Mutations in a nanobody designed against a DUF721 domain-containing protein

Target, a DUF721 domain-containing protein from Bacteroidota: MRRKNTQRLAEVLDEVLKNQQLRGKLNETAAIRLWPEVVGKALAEHTDNLYFKHSVLHVHVKSAIIRNELMLIRPQLLKRLNEKIGSQAVKNIMLH

Starting nanobody, numbered sequentially along the chain: EVQLVESGGGLVQAGGSLRLSCVASGITSDEFGLAWYRQPPGNERDWVATIWGEYVLEADSVKGRFTVSRDNAKNTLYLQMNSLEPEDTATYYCWDLNHAIWGQGTLVTVSS

Structure prediction before any mutation:
């Protein structure tokens, strides 16, 4: 059976979407891996349970004072993290 | 082992100036973050200023009067306090963001 032009277009679109989803997941994984380099190894030990939801990196911090300090520097954390990833993959950081 | 030692506190008249220092020993990273907090008598500890990398942020209550800076070669954080007011009276603490460690504090008393 011959494939129609609409079937070939759909296959190309599926491949593009798959590559974009894969790139997105790789960027999210990179962000979590790079977190200790961004905040420093010692500070990273006070953070845990990192995950993504809708391009927002969620970080859990037990200490209220550390959480408040991270909130104060959040714009620079976001900037540094995306710079190390090489893309604007992280839209925001949410501290819990 | 990381240690923070504050100095430079004392008695000063309103309108005066004072420079606080915080020497951080045992830190070797270019990416360290340091902050100033203050605890007025009978009150909780309030944030004053933070320096992290090249990023500097100061509390609104001290903007234009206090300047935070650091000397990476000496691992020293400074707080230049100008136009001091009696409400600036507090024990000033240095905080190491990366190691979650406080200094012992230095007392600043501003008299009218």

All structures and outcomes here are computed predictions, untested by experiment.

Round 1. Problem: The starting nanobody is the first parent sequence. Its Y55 touches target I73 and Q76, its L57 target L72, and its L97 target L43 and E69. Would Y55N/L57Y/L97A be preferred for engaging the target? Solution: No, the parent is predicted to bind better and is kept. The variant cannot be placed reliably. Shrinking two side chains may sacrifice packing, but no single mutation can be blamed.

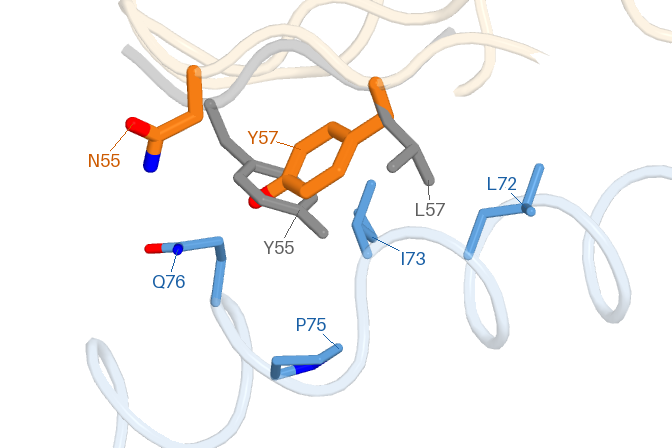
L57Y and Y55N overlaid on the parent pose near target L72, I73 and Q76, with old side chains gray, new ones orange and target residues blue. In every panel, a dashed line is a polar contact in that particular model; the description keeps to bonds found in a majority of the models.

Round 2. Problem: In the binder's CDR3, N98 hydrogen-bonds to the backbone of target V39, while its own backbone bonds to that of target L43. Would N98I be a stronger or a weaker candidate? Solution: Much weaker, the prediction suggests. No dependable binding mode emerges. Isoleucine branches close to the main chain and may fit badly where the two backbones meet.

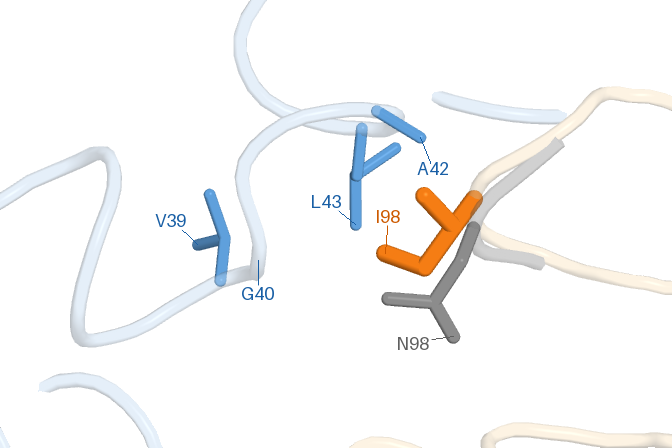
N98I overlaid on the parent pose near target V39 and L43.

Round 3. Problem: Binder E31, in CDR1, forms a salt bridge with target R80. What is the consequence of E31Y for binding? Solution: Predicted binding is essentially unaltered, and E31 stays. Tyrosine lies against R80, so contact between ring and arginine may make up for the lost charge pair.

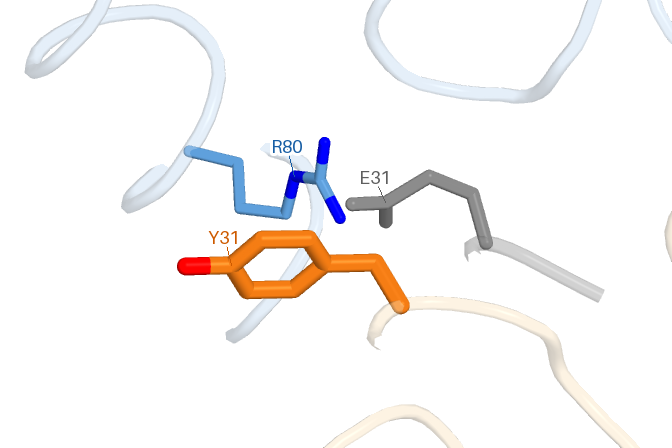
E31Y beside target R80.

Round 4. Problem: Binder T50, in CDR2, hydrogen-bonds to target E69. Suppose T50N were present. Would the nanobody become a poorer binder? Solution: Yes, it is predicted to be far poorer, and its position on the target is uncertain. Asparagine can also donate a hydrogen bond, which suggests that threonine's shape and reach matter too.

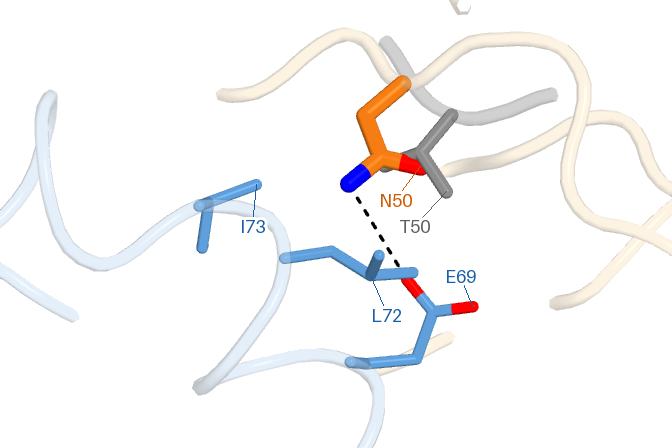
T50N near target E69, L72 and I73.

Round 5. Problem: Binder L97, in CDR3, rests against target L43 and E69. Would L97E be preferred over the parent sequence? Solution: No, the parent is expected to bind far better. The new contacts are unresolved, but a carboxylate would probably be unwelcome between a nonpolar leucine and another negatively charged glutamate.

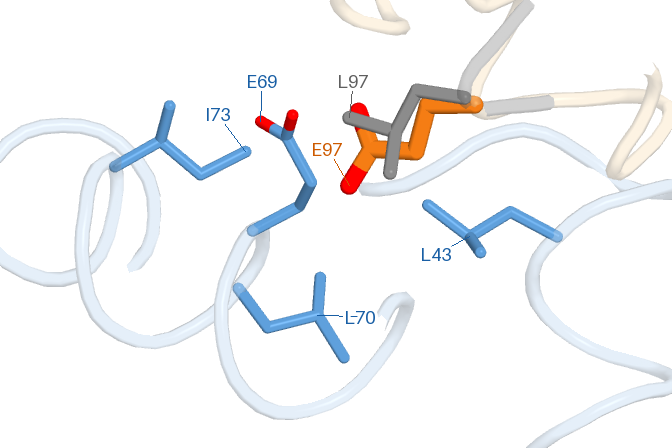
L97E overlaid on the parent pose near target L43, E69 and I73.

Round 6. Problem: Binder A100, in CDR3, only grazes target H46 and I66. Would A100V make a stronger or a weaker candidate? Solution: Stronger, by prediction, and it becomes the parent sequence. Valine nestles against target L43, H46 and I66, probably filling space that alanine leaves empty. Elsewhere, binder T50 gains packing against target E69 as binder Y37 loses it, binder W95 reaches target I66, and binder Y55 hydrogen-bonds to the backbone of target L72.

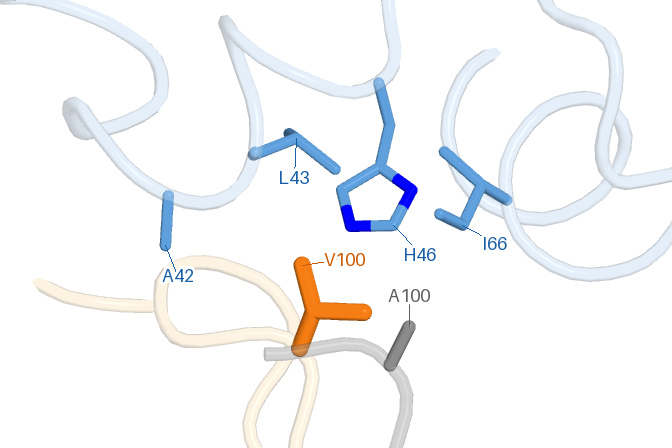
A100V among target L43, H46 and I66.

Round 7. Problem: Binder N98 now lies against target V39, besides hydrogen-bonding to the V39 and L43 backbones. What does N98F do to binding? Solution: It leaves predicted binding about the same, so the parent stands. Phenylalanine loses the bond to V39, keeps the backbone bond to L43, and contacts target V39, L43 and I73. Binder L97 gains target I66, while binder W95 loses target E69. Added nonpolar contact plausibly balances the losses.

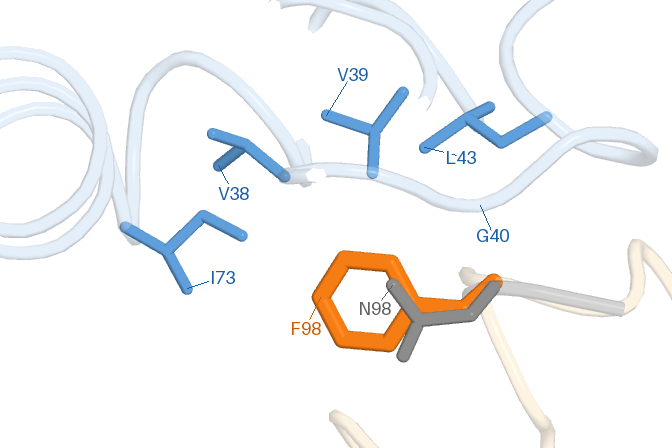
N98F near target V39, L43 and I73.

Round 8. Problem: Binder G53, in CDR2, scarcely reaches target R80. Is G53E predicted to be the better binder? Solution: No, it is predicted to be comparable and is not adopted here. Glutamate forms a salt bridge with R80, but binder W52 loses contact with that arginine and binder Y55 loses its bond to target L72. Packing against target E69 shifts from binder T50 to Y37. These changes may cancel out.

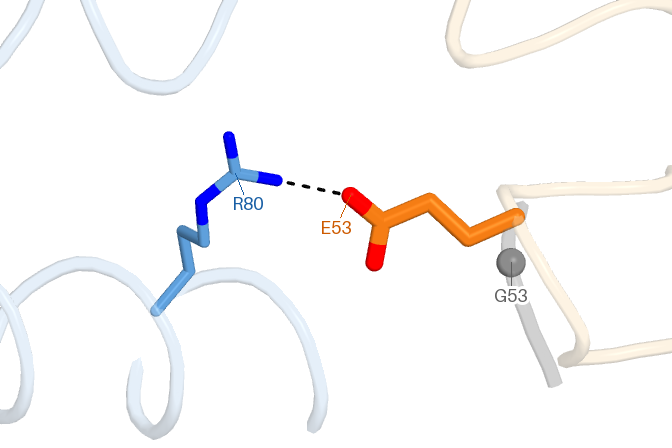
G53E beside target R80.

Round 9. Problem: Binder Y55 contacts target L72, I73 and Q76, binder W95 covers target I65, I66 and E69, and binder N98 engages target V39 and L43. Suppose Y55M/W95K/N98L were present. Would binding be poorer? Solution: Yes, far poorer in the prediction, with no trustworthy arrangement of the complex. Putting a charged lysine against two isoleucines could be costly, although its effect cannot be separated from those of the other mutations.

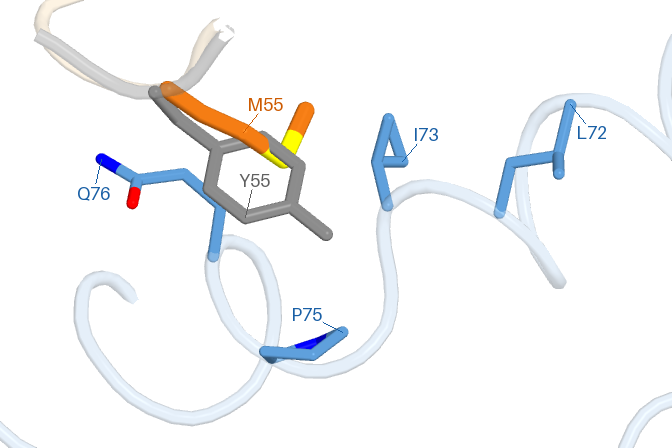
Y55M overlaid on the parent pose near target L72, I73 and Q76.

Round 10. Problem: Binder A35, in CDR1, makes only marginal contact with target E69. Would A35L be preferred over the parent sequence? Solution: No, computed binding strongly favors the parent. The variant's contacts are uncertain, but leucine may crowd the space where target E69 meets the nanobody.

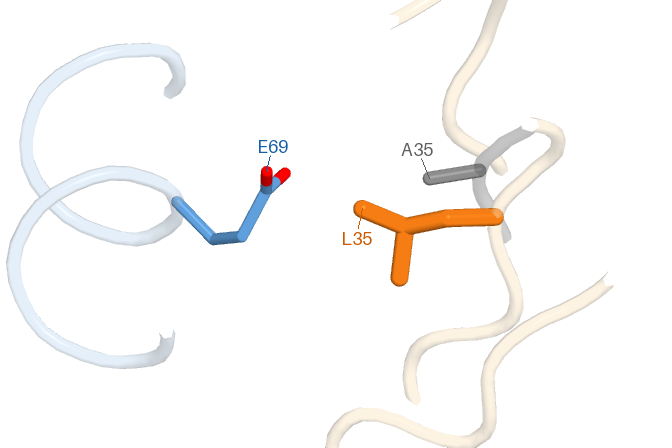
A35L beside target E69.

Round 11. Problem: Binder L97 still sits against target L43 and E69. Would L97Y be a stronger or a weaker candidate? Solution: Far weaker, as modelled, and without a convincing placement. Tyrosine may be too bulky. Together with L97E, this suggests a site suited to a nonpolar side chain of moderate size.

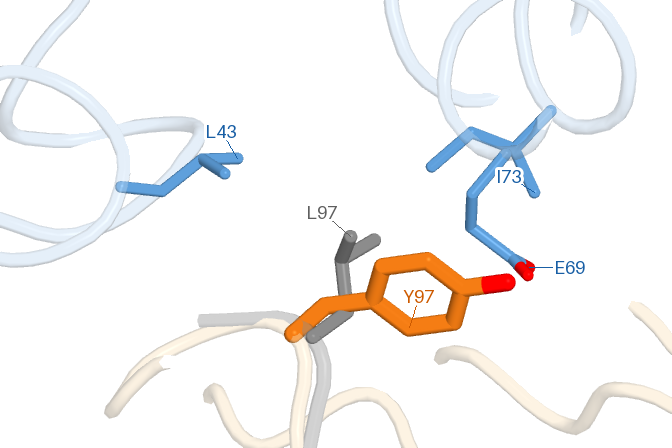
L97Y overlaid on the parent pose near target L43, E69 and I73.

Round 12. Problem: Binder V100 contacts target L43, H46 and I66. How does V100Y affect binding? Solution: Predicted binding is greatly reduced, and the new contacts cannot be assigned. A recess that accommodates valine probably lacks room for an aromatic ring.

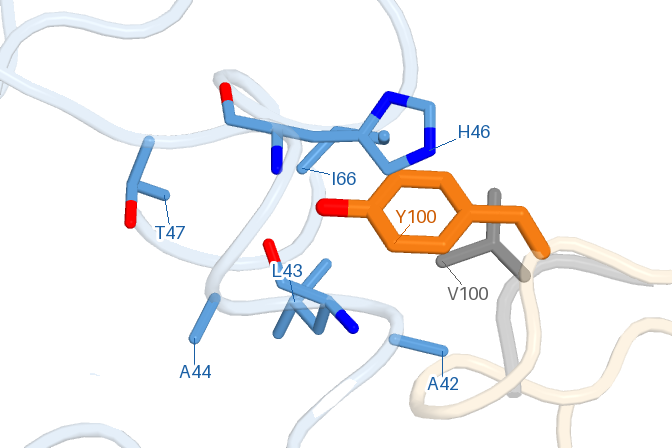
V100Y overlaid on the parent pose near target L43, H46 and I66.

Round 13. Problem: Binder A35 skims target E69, binder T50 touches and hydrogen-bonds to it, and binder H99 in CDR3 just brushes target A42. Is A35M/T50P/H99Y predicted to be the better binder? Solution: No, it is predicted to be far worse, with an ill-defined binding mode. Proline cannot donate threonine's hydrogen bond, and methionine may crowd position 35, but the individual effects are unknown.

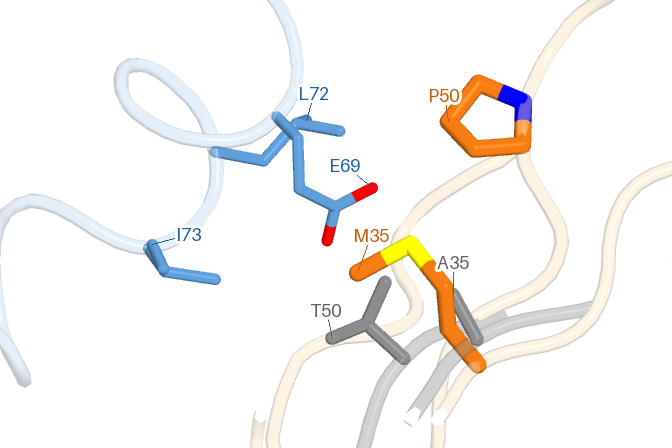
T50P and A35M overlaid on the parent pose near target E69, L72 and I73.

Round 14. Problem: Binder Y55, in CDR2, lies against target I73 and Q76 and hydrogen-bonds to the backbone of target L72. With Y55D present, would the nanobody be a poorer binder? Solution: Yes, it is expected to be poorer. Aspartate retains only the Q76 contact, probably because it is too short and polar to stand in for the ring and its hydroxyl.

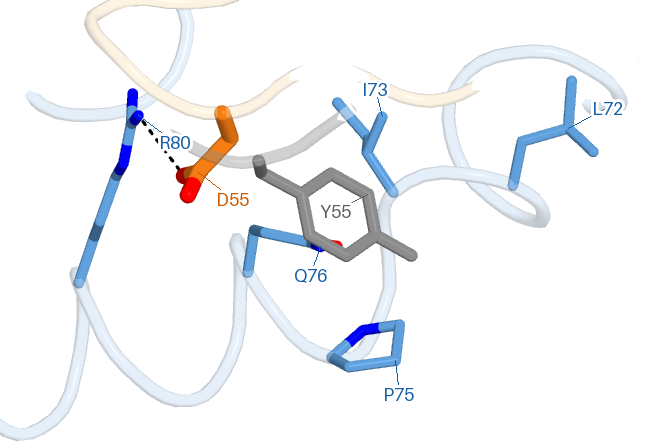
Y55D near target L72, I73 and Q76.

Round 15. Problem: Binder G53 hardly meets target R80, binder L57 in CDR2 leans on target L72, and binder N98 engages target V39 and L43. Would G53E/L57Y/N98F be preferred over the parent sequence? Solution: Yes, it is predicted to bind better, and all three mutations join A100V in the parent. E53 forms a salt bridge with target R80, Y57 spans target L72 and I73, and F98 covers target V39 and L43 without asparagine's hydrogen bonds. Binder L97 gains target I66, binder Y55 loses target L72 and I73, and packing against target E69 passes from binder T50 to Y37. G53E and N98F are each neutral alone, so the gain may come from L57Y or from the combination.

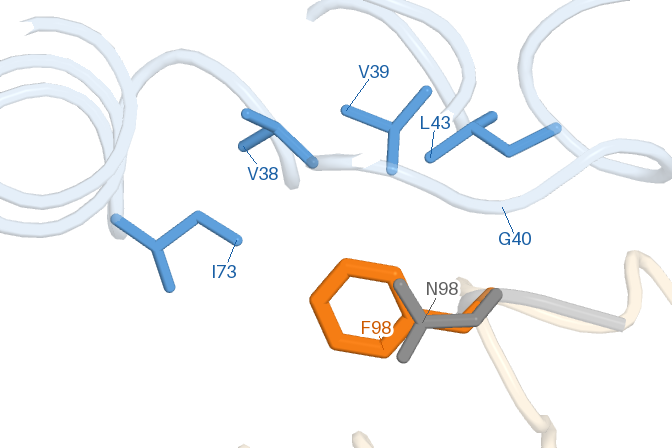
N98F near target V39, L43 and I73.

Round 16. Problem: In this parent sequence, binder V100 keeps its contacts with target L43, H46 and I66. Would V100L be a stronger or a weaker candidate? Solution: Weaker, according to the prediction. Leucine retains H46 and I66 but loses L43, and binder L97 parts from target I66. The longer side chain seems to fit less neatly than compact valine.

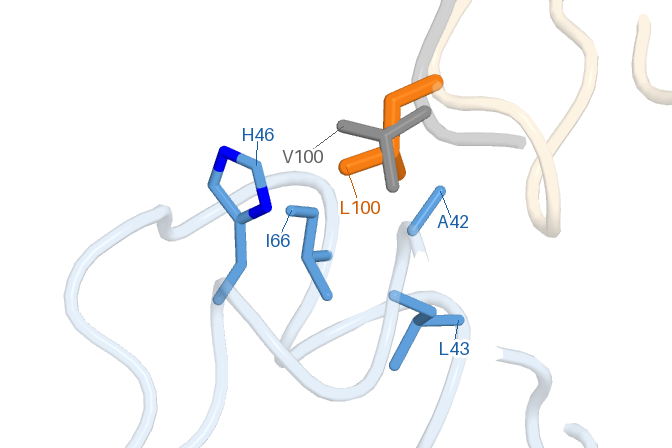
V100L among target L43, H46 and I66.

Round 17. Problem: Binder H99 has only a glancing contact with target A42. What is the binding consequence of H99I? Solution: Predicted binding is reduced, so histidine stays. Isoleucine touches A42 just as lightly, and binder F98 gains a backbone hydrogen bond with target L43. These contacts do not explain the decline.

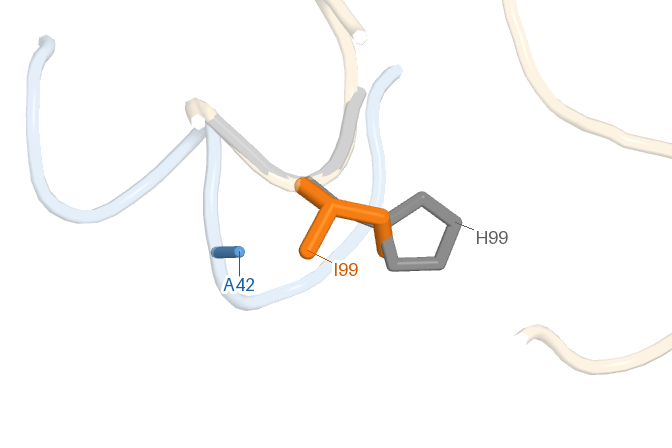
H99I beside target A42.

Round 18. Problem: Binder W52, in CDR2, rests on target I73, Q76 and R80. Is W52F predicted to be the better binder? Solution: Yes, it is predicted to be better and is kept. Phenylalanine contacts the same residues, while binder E53 gains target Q76 and binder Y57 loses target I73. The smaller ring may let the loop settle more comfortably against the target helix.

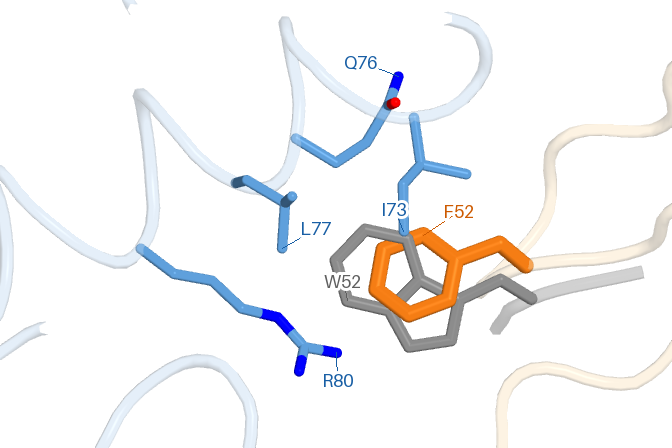
W52F near target I73, Q76 and R80.

The best design overall carries W52F/G53E/L57Y/N98F/A100V: EVQLVESGGGLVQAGGSLRLSCVASGITSDEFGLAWYRQPPGNERDWVATIFEEYVYEADSVKGRFTVSRDNAKNTLYLQMNSLEPEDTATYYCWDLFHVIWGQGTLVTVSS

It is predicted to bind far better than the starting nanobody, although confidence in its modelled interface is only moderate.

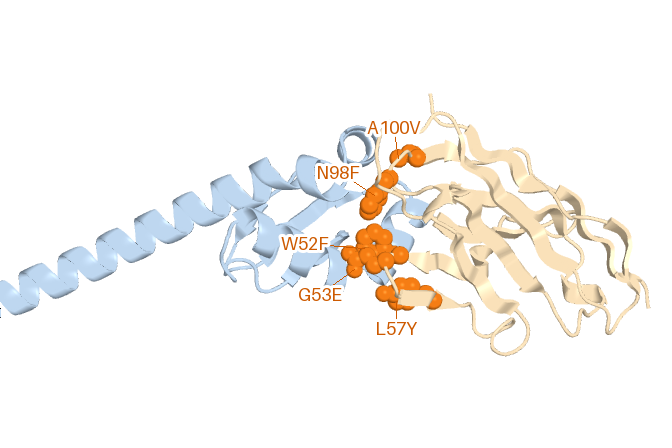
The final complex, with the target pale blue, the binder pale orange and side chains that differ from the start as orange spheres.

The predictions favor a binder that lays closely fitting nonpolar side chains over the target's helical surface at L43, I65, I66 and I73. In the final design, CDR3 supplies W95, L97, F98 and V100, with framework W102 also touching target I65. Size matters at binder position 100, where valine does better than alanine, leucine or tyrosine. Position 97 favors leucine over a negative charge or a bulky ring, and position 98 accepts asparagine or phenylalanine but fares badly with isoleucine.

Target E69 receives hydrogen bonds from binder Y37 and T50, and the predictions favor preserving this arrangement, with a small alanine nearby at position 35. Farther along the same helix, they favor aromatic side chains. Binder W47 and Y57 meet target L72, with Y57 also hydrogen-bonding to its backbone and to target Q76, while binder F52 and Y55 lie against Q76. Target R80 pairs with binder E31 and E53, though neither salt bridge shows a clear advantage when tested alone.

The changes to avoid, on these predictions, are acidic residues at binder positions 55 and 97, extra bulk at 35, anything as large as leucine at 100, replacement of T50 and, for reasons that remain unclear, isoleucine at 99.